# Reading a nanobody interface on a mycobacterial PknH-like domain

The surface covered by this nanobody consisted mainly of β-strands and an adjoining helical stretch, with exposed backbone, hydrophobic side chains and scattered charges. It belonged to a PknH-like extracellular domain-containing protein from Mycobacterium.

Target sequence: MASEPGDNNDHWVNQAVVSFPSAAKASSFVETTAGKWKNCAGKTVTVTNKSKTYRWTFAQVVGSPPRITMLETQEGAEGWECQRAMSVANNVIVDINSCGYHITDQGGALVDKIHKETKY

Starting nanobody: QVQLVESGGGLVQPGGSLRLSCAASGFTFSNYVTGWFRQDPGKEREFVAALSGSGDTTAYADSVKGRFTISRDNAKNTLYLQMNNPKPEDTAVYYCARGRPNSPFISPLDFYYWGQGTQVTVSS

This is the structural model for those sequences.
């Protein structure tokens, strides 16, 4: 069975680094975001792009500010998952979406690495 | 500066239809994912639907899929929600929301700007 083209996307990462005018504003953003992510926990969303349809189910939010993660699992995709991870240090937020077939904490690890290696 | 003004709410009978509008200003409308959320009194705000700036990507909550249709008119800076076959459980304040800049991925987790809301009441 040869279904290898689309099956070769073993990992995908999107990252953003955002600075806020103050540490208090950055912290407030992560607090608010944690609440919004909790409203999605356990729910399923259907996304359609052109003719292609995907269903995603949200897990629970893991952790609490200043560092939160949340797993999204794609139905019928043999374990394809995305981990959203967000963390704040001082006035800087790192926001990661890390996707793949064997997600454990790659998004959380990347958030930690970026904060550690970037002087603010 | 970002403004989202909802309209079109009101009373509707079960099995009828209603169309909500959201006038957007203060940003380049076609560059952003926009969508609808709703909230019952005493409950948390719930994702309903979203649409990419081009209209090529749509997302719907399971509770409304097949009954509601999201659309946009970029020339008029307006987002729409067509509500067909509404049920009493669809009674809520409906909020227009702006998400992130356009992306192949739409996520309910990425909405940060909200309108004031418009009430929809589905009679029993």
């Amino acid at each position: 069975m040869a279904s290898e083209p689309g099956d070769n996307n073993d990992h995908w990462v999107n990252q953003a680094v955002v600075s806020f005018p103050s540490a208090a504003k950055a912290s407030s953003f992560v607090e608010t975001t944690a609440g919004k992510w909790k409203n999605c926990a356990g729910k399923t969303v259907t996304v359609t792009n052109k003719s292609k349809t995907y269903r995603w189910t949200f897990a629970q939010v893991v952790g609490s500010p200043p560092r939160i993660t949340m797993l999204e699992t794609q139905e019928g995709a043999e374990g394809w998952e995305c981990q959203r991870a967000m963390s704040v240090a001082n006035n800087v937020i790192v926001d990661i979406n890390s996707c793949g077939y064997h997600i454990t904490d790659q998004g959380g690890a990347l958030v930690d690495k970026i904060h550690k290696e970037t002087k603010y | 500066q970002v403004q989202l003004v909802e309209s079109g709410g009101g009373l509707v009978q079960p099995g009828g239809s209603l169309r909500l509008s959201c006038a957007a200003s203060g940003f380049t409308f076609s560059n952003y994912v926009t969508g609808w959320f709703r909230q019952d009194p005493g409950k948390e705000r719930e994702f309903v639907a979203a649409l990419s700036g081009s209209g090529d990507t749509t997302a719907y909550a399971d509770s409304v899929k097949g009954r509601f249709t999201i659309s946009r008119d970029n020339a008029k800076n307006t987002l729409y929600l067509q509500m067909n076959n509404p049920k009493p459980e669809d009674t809520a304040v409906y909020y227009c929301a702006r998400g992130r800049p356009n992306s192949p991925f739409i996520s309910p987790l990425d909405f940060y700007y909200w309108g004031q809301g418009t009430q929809v009441t589905v009679s029993s």

All structures and binding effects described here were computed, not measured. Numbering runs sequentially along each chain and follows no antibody scheme. Each variant was made from the best design so far, called the template.

## The paired strand and the CDR3 patch

The first swap was T58W in CDR2, the binder's second recognition loop, where Thr58 made a backbone-to-backbone hydrogen bond with target Thr48. With T58W present, the binder's predicted hold stayed about the same. Tryptophan kept the bond and added packing against Thr48, but the template was retained. A backbone bond needs no particular side chain, which probably explained the tolerance.

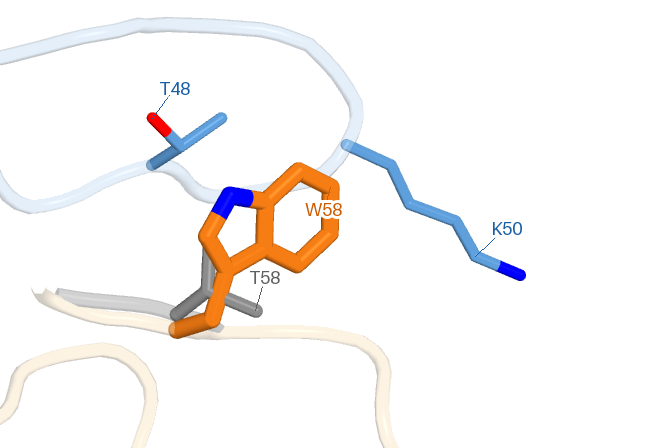
T58W beside target Thr48 and Lys50, with the old side chain gray, the new one orange and target residues blue. Throughout, dashed lines are the polar contacts of just the one model drawn; the description keeps to bonds found in a majority of the models.

The next variant combined F105L and L109Y in the third recognition loop, CDR3. Phe105 had rested on target Trp12, and Leu109 among target Trp37, Cys40, Phe58 and Met70. The pair loosened the modelled grip and was dropped. No reliable binding position emerged. Tyrosine may have been too bulky and polar for leucine's hydrophobic site, but the effects of the two swaps could not be separated.

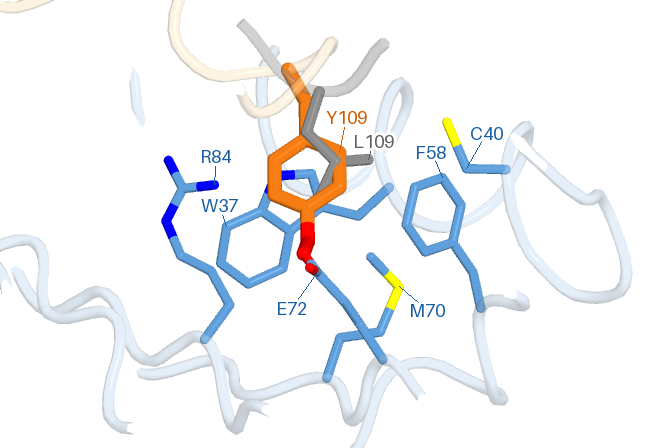
L109Y with target Trp37, Cys40, Phe58, Met70, Glu72 and Arg84.

Also in CDR3, P108Q and Y112F replaced a proline lying against target Cys40 and Phe58 and a tyrosine touching target Phe29. The prediction was a large impairment, so the template stood. The variant could not be placed with confidence. Trading a rigid proline for flexible, polar glutamine may have unsettled the loop, although the loss of tyrosine's hydroxyl could also have mattered.

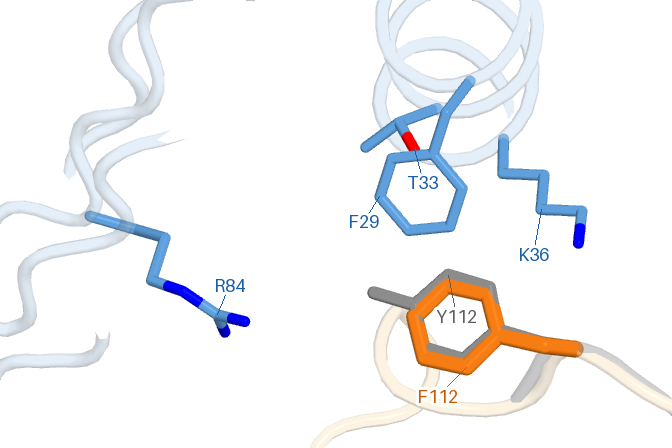
Y112F, laid onto the template's pose, with target Phe29, Thr33, Lys36 and Arg84.

L109M changed only the leucine seated among target Trp37, Cys40, Phe58 and Met70. For this swap, computed binding was lower, and leucine stayed. Methionine's contacts were uncertain. Since it is also hydrophobic, but unbranched and more flexible, the result suggested that this site depended on shape as well as hydrophobicity.

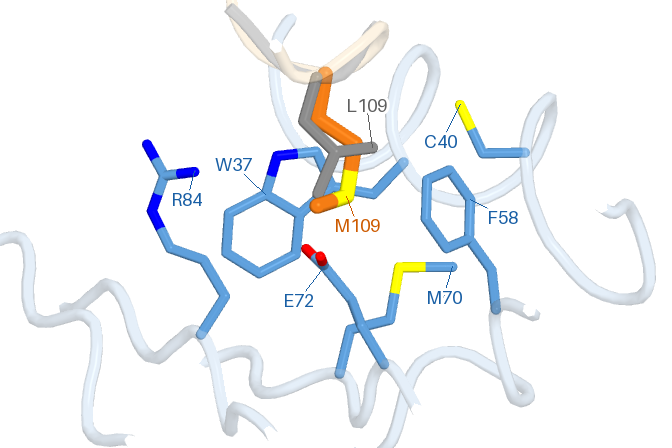
L109M with target Trp37, Cys40, Phe58, Met70, Glu72 and Arg84.

Back in CDR2, T58F replaced the threonine whose backbone paired with target Thr48. Under T58F, predicted binding was essentially unaffected, and the template remained. Like tryptophan, phenylalanine preserved the hydrogen bond and leaned on Thr48. An extra aromatic contact on this strand apparently had little value.

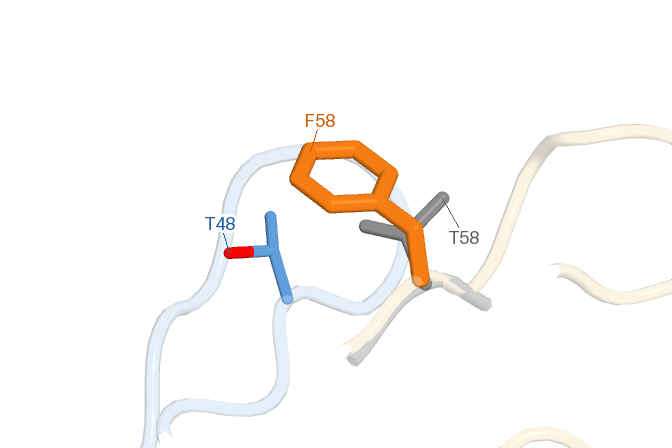
T58F beside target Thr48.

## CDR3 between the helix and the sheet

P108M and Y112N altered the binder proline on target Cys40 and Phe58 and the binder tyrosine on the target's helical Phe29. With both present, the hold was expected to loosen, and neither was kept. The model offered no dependable arrangement of the complex. Losing either proline's backbone restraint or tyrosine's aromatic surface could have been responsible.

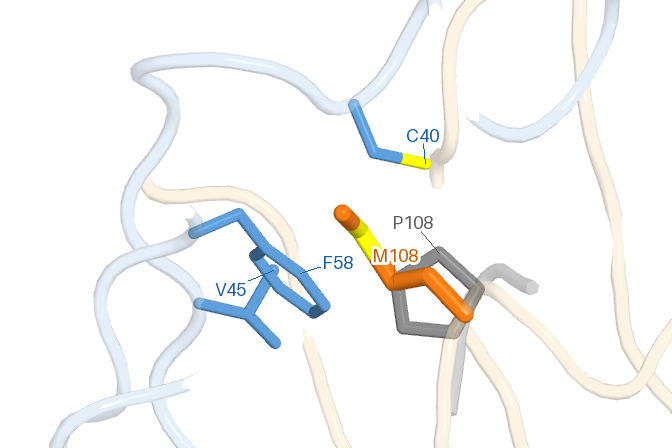
P108M with target Cys40, Val45 and Phe58.

The binder was next altered by D110S and Y112G. Asp110 had formed a salt bridge with target Arg84, while Tyr112 touched target Phe29. The predicted grip weakened, leaving the template in place. Where this variant sat was unclear. Glycine removed the ring and probably made the loop more mobile, but the pair revealed nothing about D110S alone.

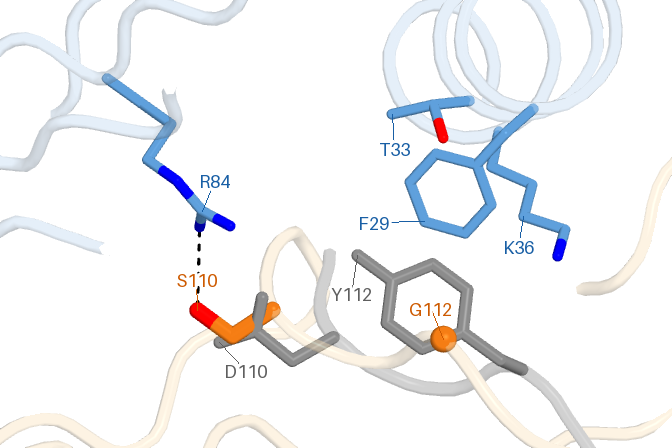
Y112G and D110S with target Phe29, Thr33, Lys36 and Arg84.

S107N lengthened a CDR3 serine that only grazed target Phe58 and Glu72. The prediction was a probable wash, and serine was retained. Asparagine did make a hydrogen bond to Glu72. Polar groups give up bonds to water when they pair, which may have cancelled the benefit.

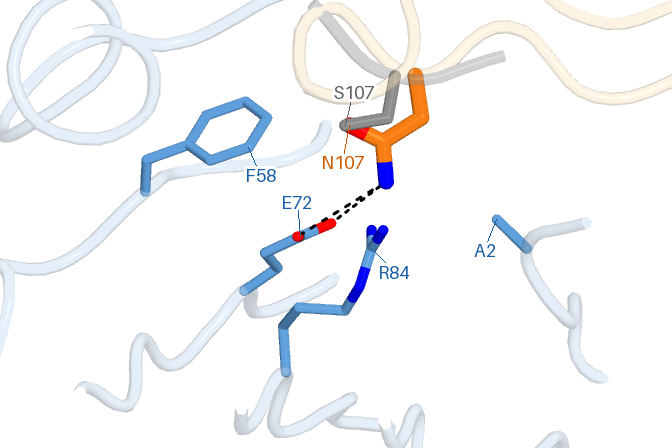
S107N with target Ala2, Phe58, Glu72 and Arg84.

F29L and Y112W came together. The binder's own Phe29, in CDR1, had no lasting contact with the target, whereas Tyr112 lay against the target's Phe29. For this pair, predicted binding was higher, and the variant became the template.

Trp112 kept the contact with target Phe29 and also reached Val18 and Asp95 in the strands. Elsewhere, binder Arg100 settled against target Ala16 and Asp95, and binder Arg45 gained a backbone hydrogen bond to target Asn39. Leu29 still made no steady contact. The broader ring spanning helix and sheet was the likelier cause, though neither swap was tested alone.

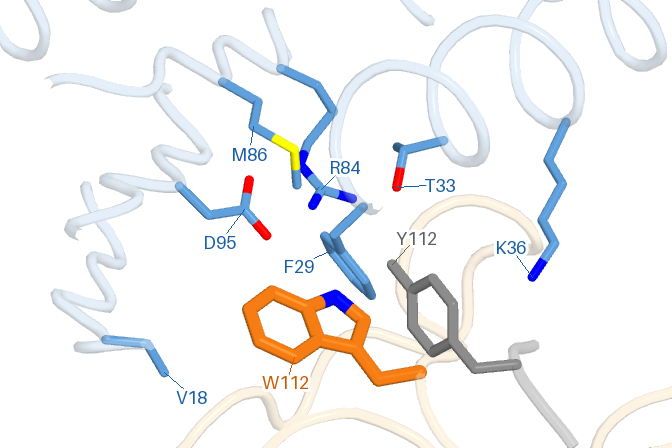
Y112W with target Val18, Phe29, Thr33, Lys36, Arg84, Met86 and Asp95.

W112A then replaced the tryptophan covering target Val18, Phe29 and Asp95. Under this swap, modelled binding was far worse, so Trp112 stayed. No trustworthy placement was found. Alanine's methyl group presumably could not span the same surface, and this single swap supported a major role for the ring.

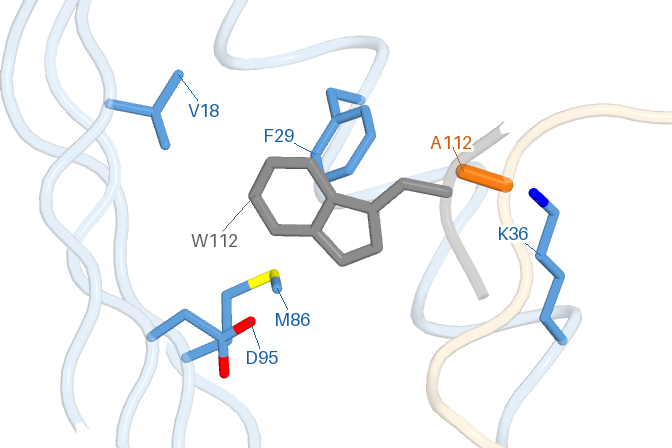
W112A with target Val18, Phe29, Lys36, Met86 and Asp95.

L109V shortened the leucine that, in this template, touched target Glu72 and Arg84 as well as Trp37, Cys40, Phe58 and Met70. With valine present, the hold was predicted to loosen greatly, and the swap was discarded. Its contacts could not be read reliably. Valine branches closer to the backbone and probably lacked the reach, again pointing to a site that suited leucine's shape.

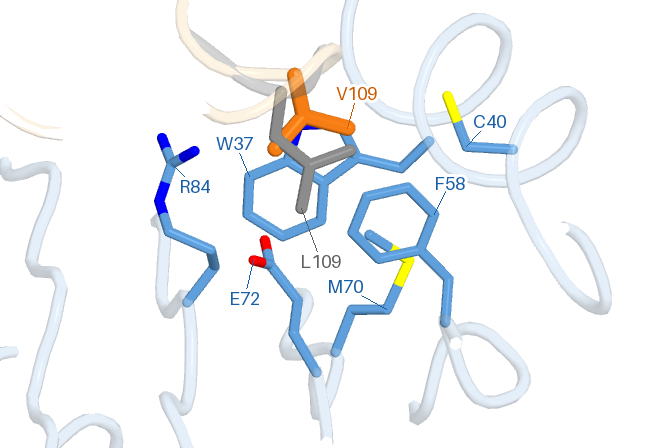
L109V with target Trp37, Cys40, Phe58, Met70, Glu72 and Arg84.

## Charged residues and their neighbours

The binder was then altered by D110A. Asp110 formed a salt bridge with target Arg84 but also sat near the negative charge of target Asp95. The computed grip tightened greatly, and this variant became the template.

Ala110 only brushed Arg84. Binder Ser103 now hydrogen-bonded to that arginine and Trp112 reached target Ile93, while Leu109 lost touch with target Glu72. Relief of charge repulsion, or of the cost of stripping water from a carboxylate, may have outweighed the lost salt bridge.

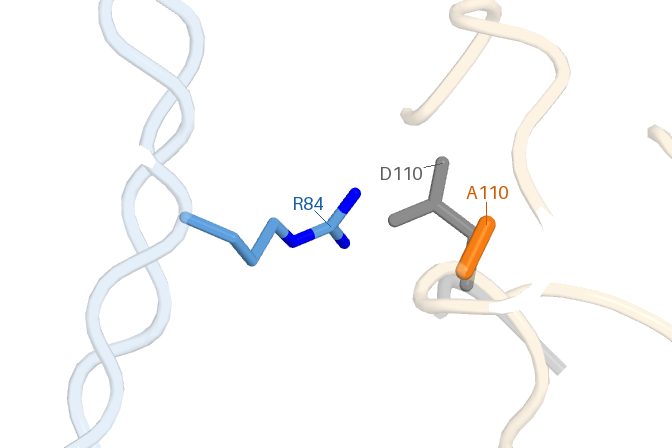
D110A beside target Arg84.

In CDR2, D56T replaced an aspartate whose backbone hydrogen-bonded to that of target Lys50. The prediction was a large impairment, and Asp56 was kept. Thr56 made no consistent target contact, and the bond from binder Ser103 to target Arg84 also disappeared. The β-branched threonine may have disfavored the backbone shape needed for pairing, though the contacts did not explain the change in CDR3.

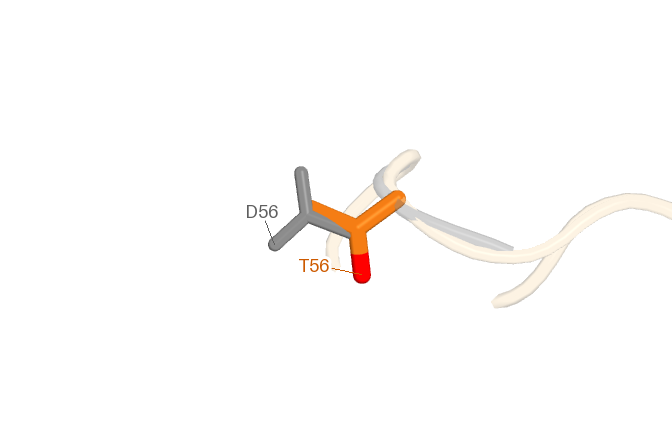
D56T, with the old binder laid onto the new pose and no target residue near enough to draw.

P108V and W112F were tried together. Pro108 lay against target Cys40, Val45 and Phe58, and Trp112 now covered target Val18, Phe20, Phe29, Met86, Ile93 and Asp95. For this pair, predicted binding was far lower, and the template stood. The binding geometry was left unresolved. Phenylalanine may have underfilled tryptophan's site, valine may have reshaped the loop, or both.

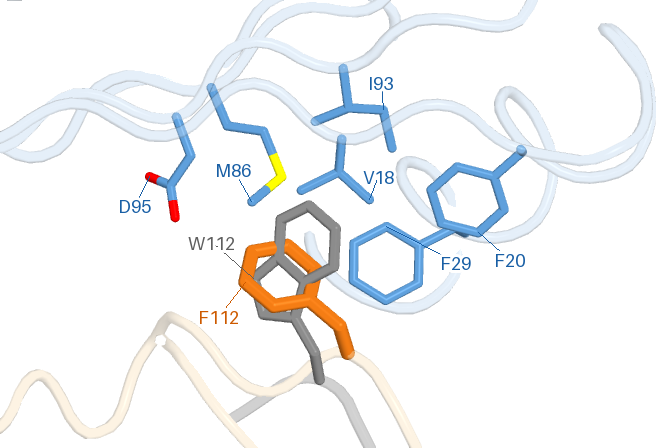
W112F with target Val18, Phe20, Phe29, Met86, Ile93 and Asp95.

S103D put a negative charge where the CDR3 serine hydrogen-bonded to target Arg84. Under S103D, predicted binding was better, and the swap joined the template. Asp103 formed a salt bridge with Arg84, plausibly the source of the gain. Yet it also lay near target Asp95, just as Asp110 had. Position 103 may have offered better geometry or more access to water, but the contacts alone did not explain the difference.

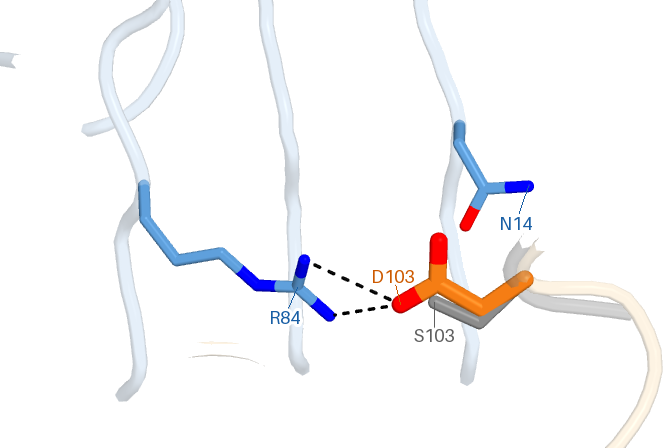
S103D with target Asn14 and Arg84.

## The whole interface

The best design carried F29L, S103D, D110A and Y112W. It was predicted to bind far better than the starting nanobody, with a confidently modelled interface.

Final sequence: QVQLVESGGGLVQPGGSLRLSCAASGFTLSNYVTGWFRQDPGKEREFVAALSGSGDTTAYADSVKGRFTISRDNAKNTLYLQMNNPKPEDTAVYYCARGRPNDPFISPLAFWYWGQGTQVTVSS

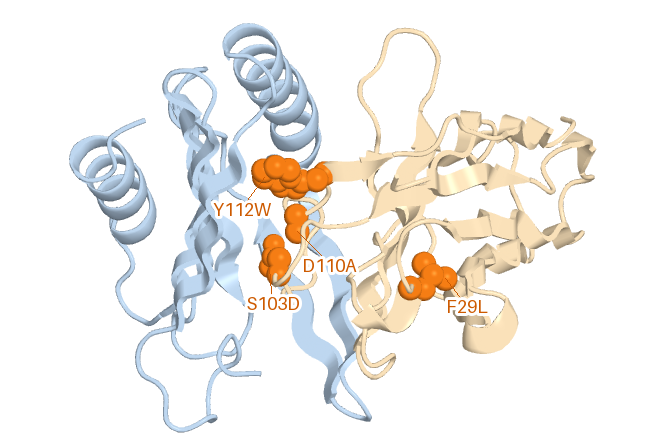
The final complex, with the target pale blue, the binder pale orange and side chains that differ from the start as orange spheres.

The predictions favored a binder anchored by hydrophobic CDR3 side chains: leucine at 109 against target Trp37, Cys40, Phe58 and Met70, and tryptophan at 112 across the patch around target Val18, Phe29 and Met86. They disfavored methionine or valine at 109 and alanine at 112. Keeping binder Pro108 looked prudent, although it was only ever changed alongside position 112.

Near target Arg84 and Asp95, the predictions favored placing the binder's aspartate at 103 and leaving a small, neutral alanine at 110. Along the target strand leading to Lys50, they favored preserving the backbone bonds from binder positions 56, 58 and 60, with aspartate rather than threonine at 56. An aromatic ring at 58 or an added hydrogen bond at 107 brought no clear predicted benefit.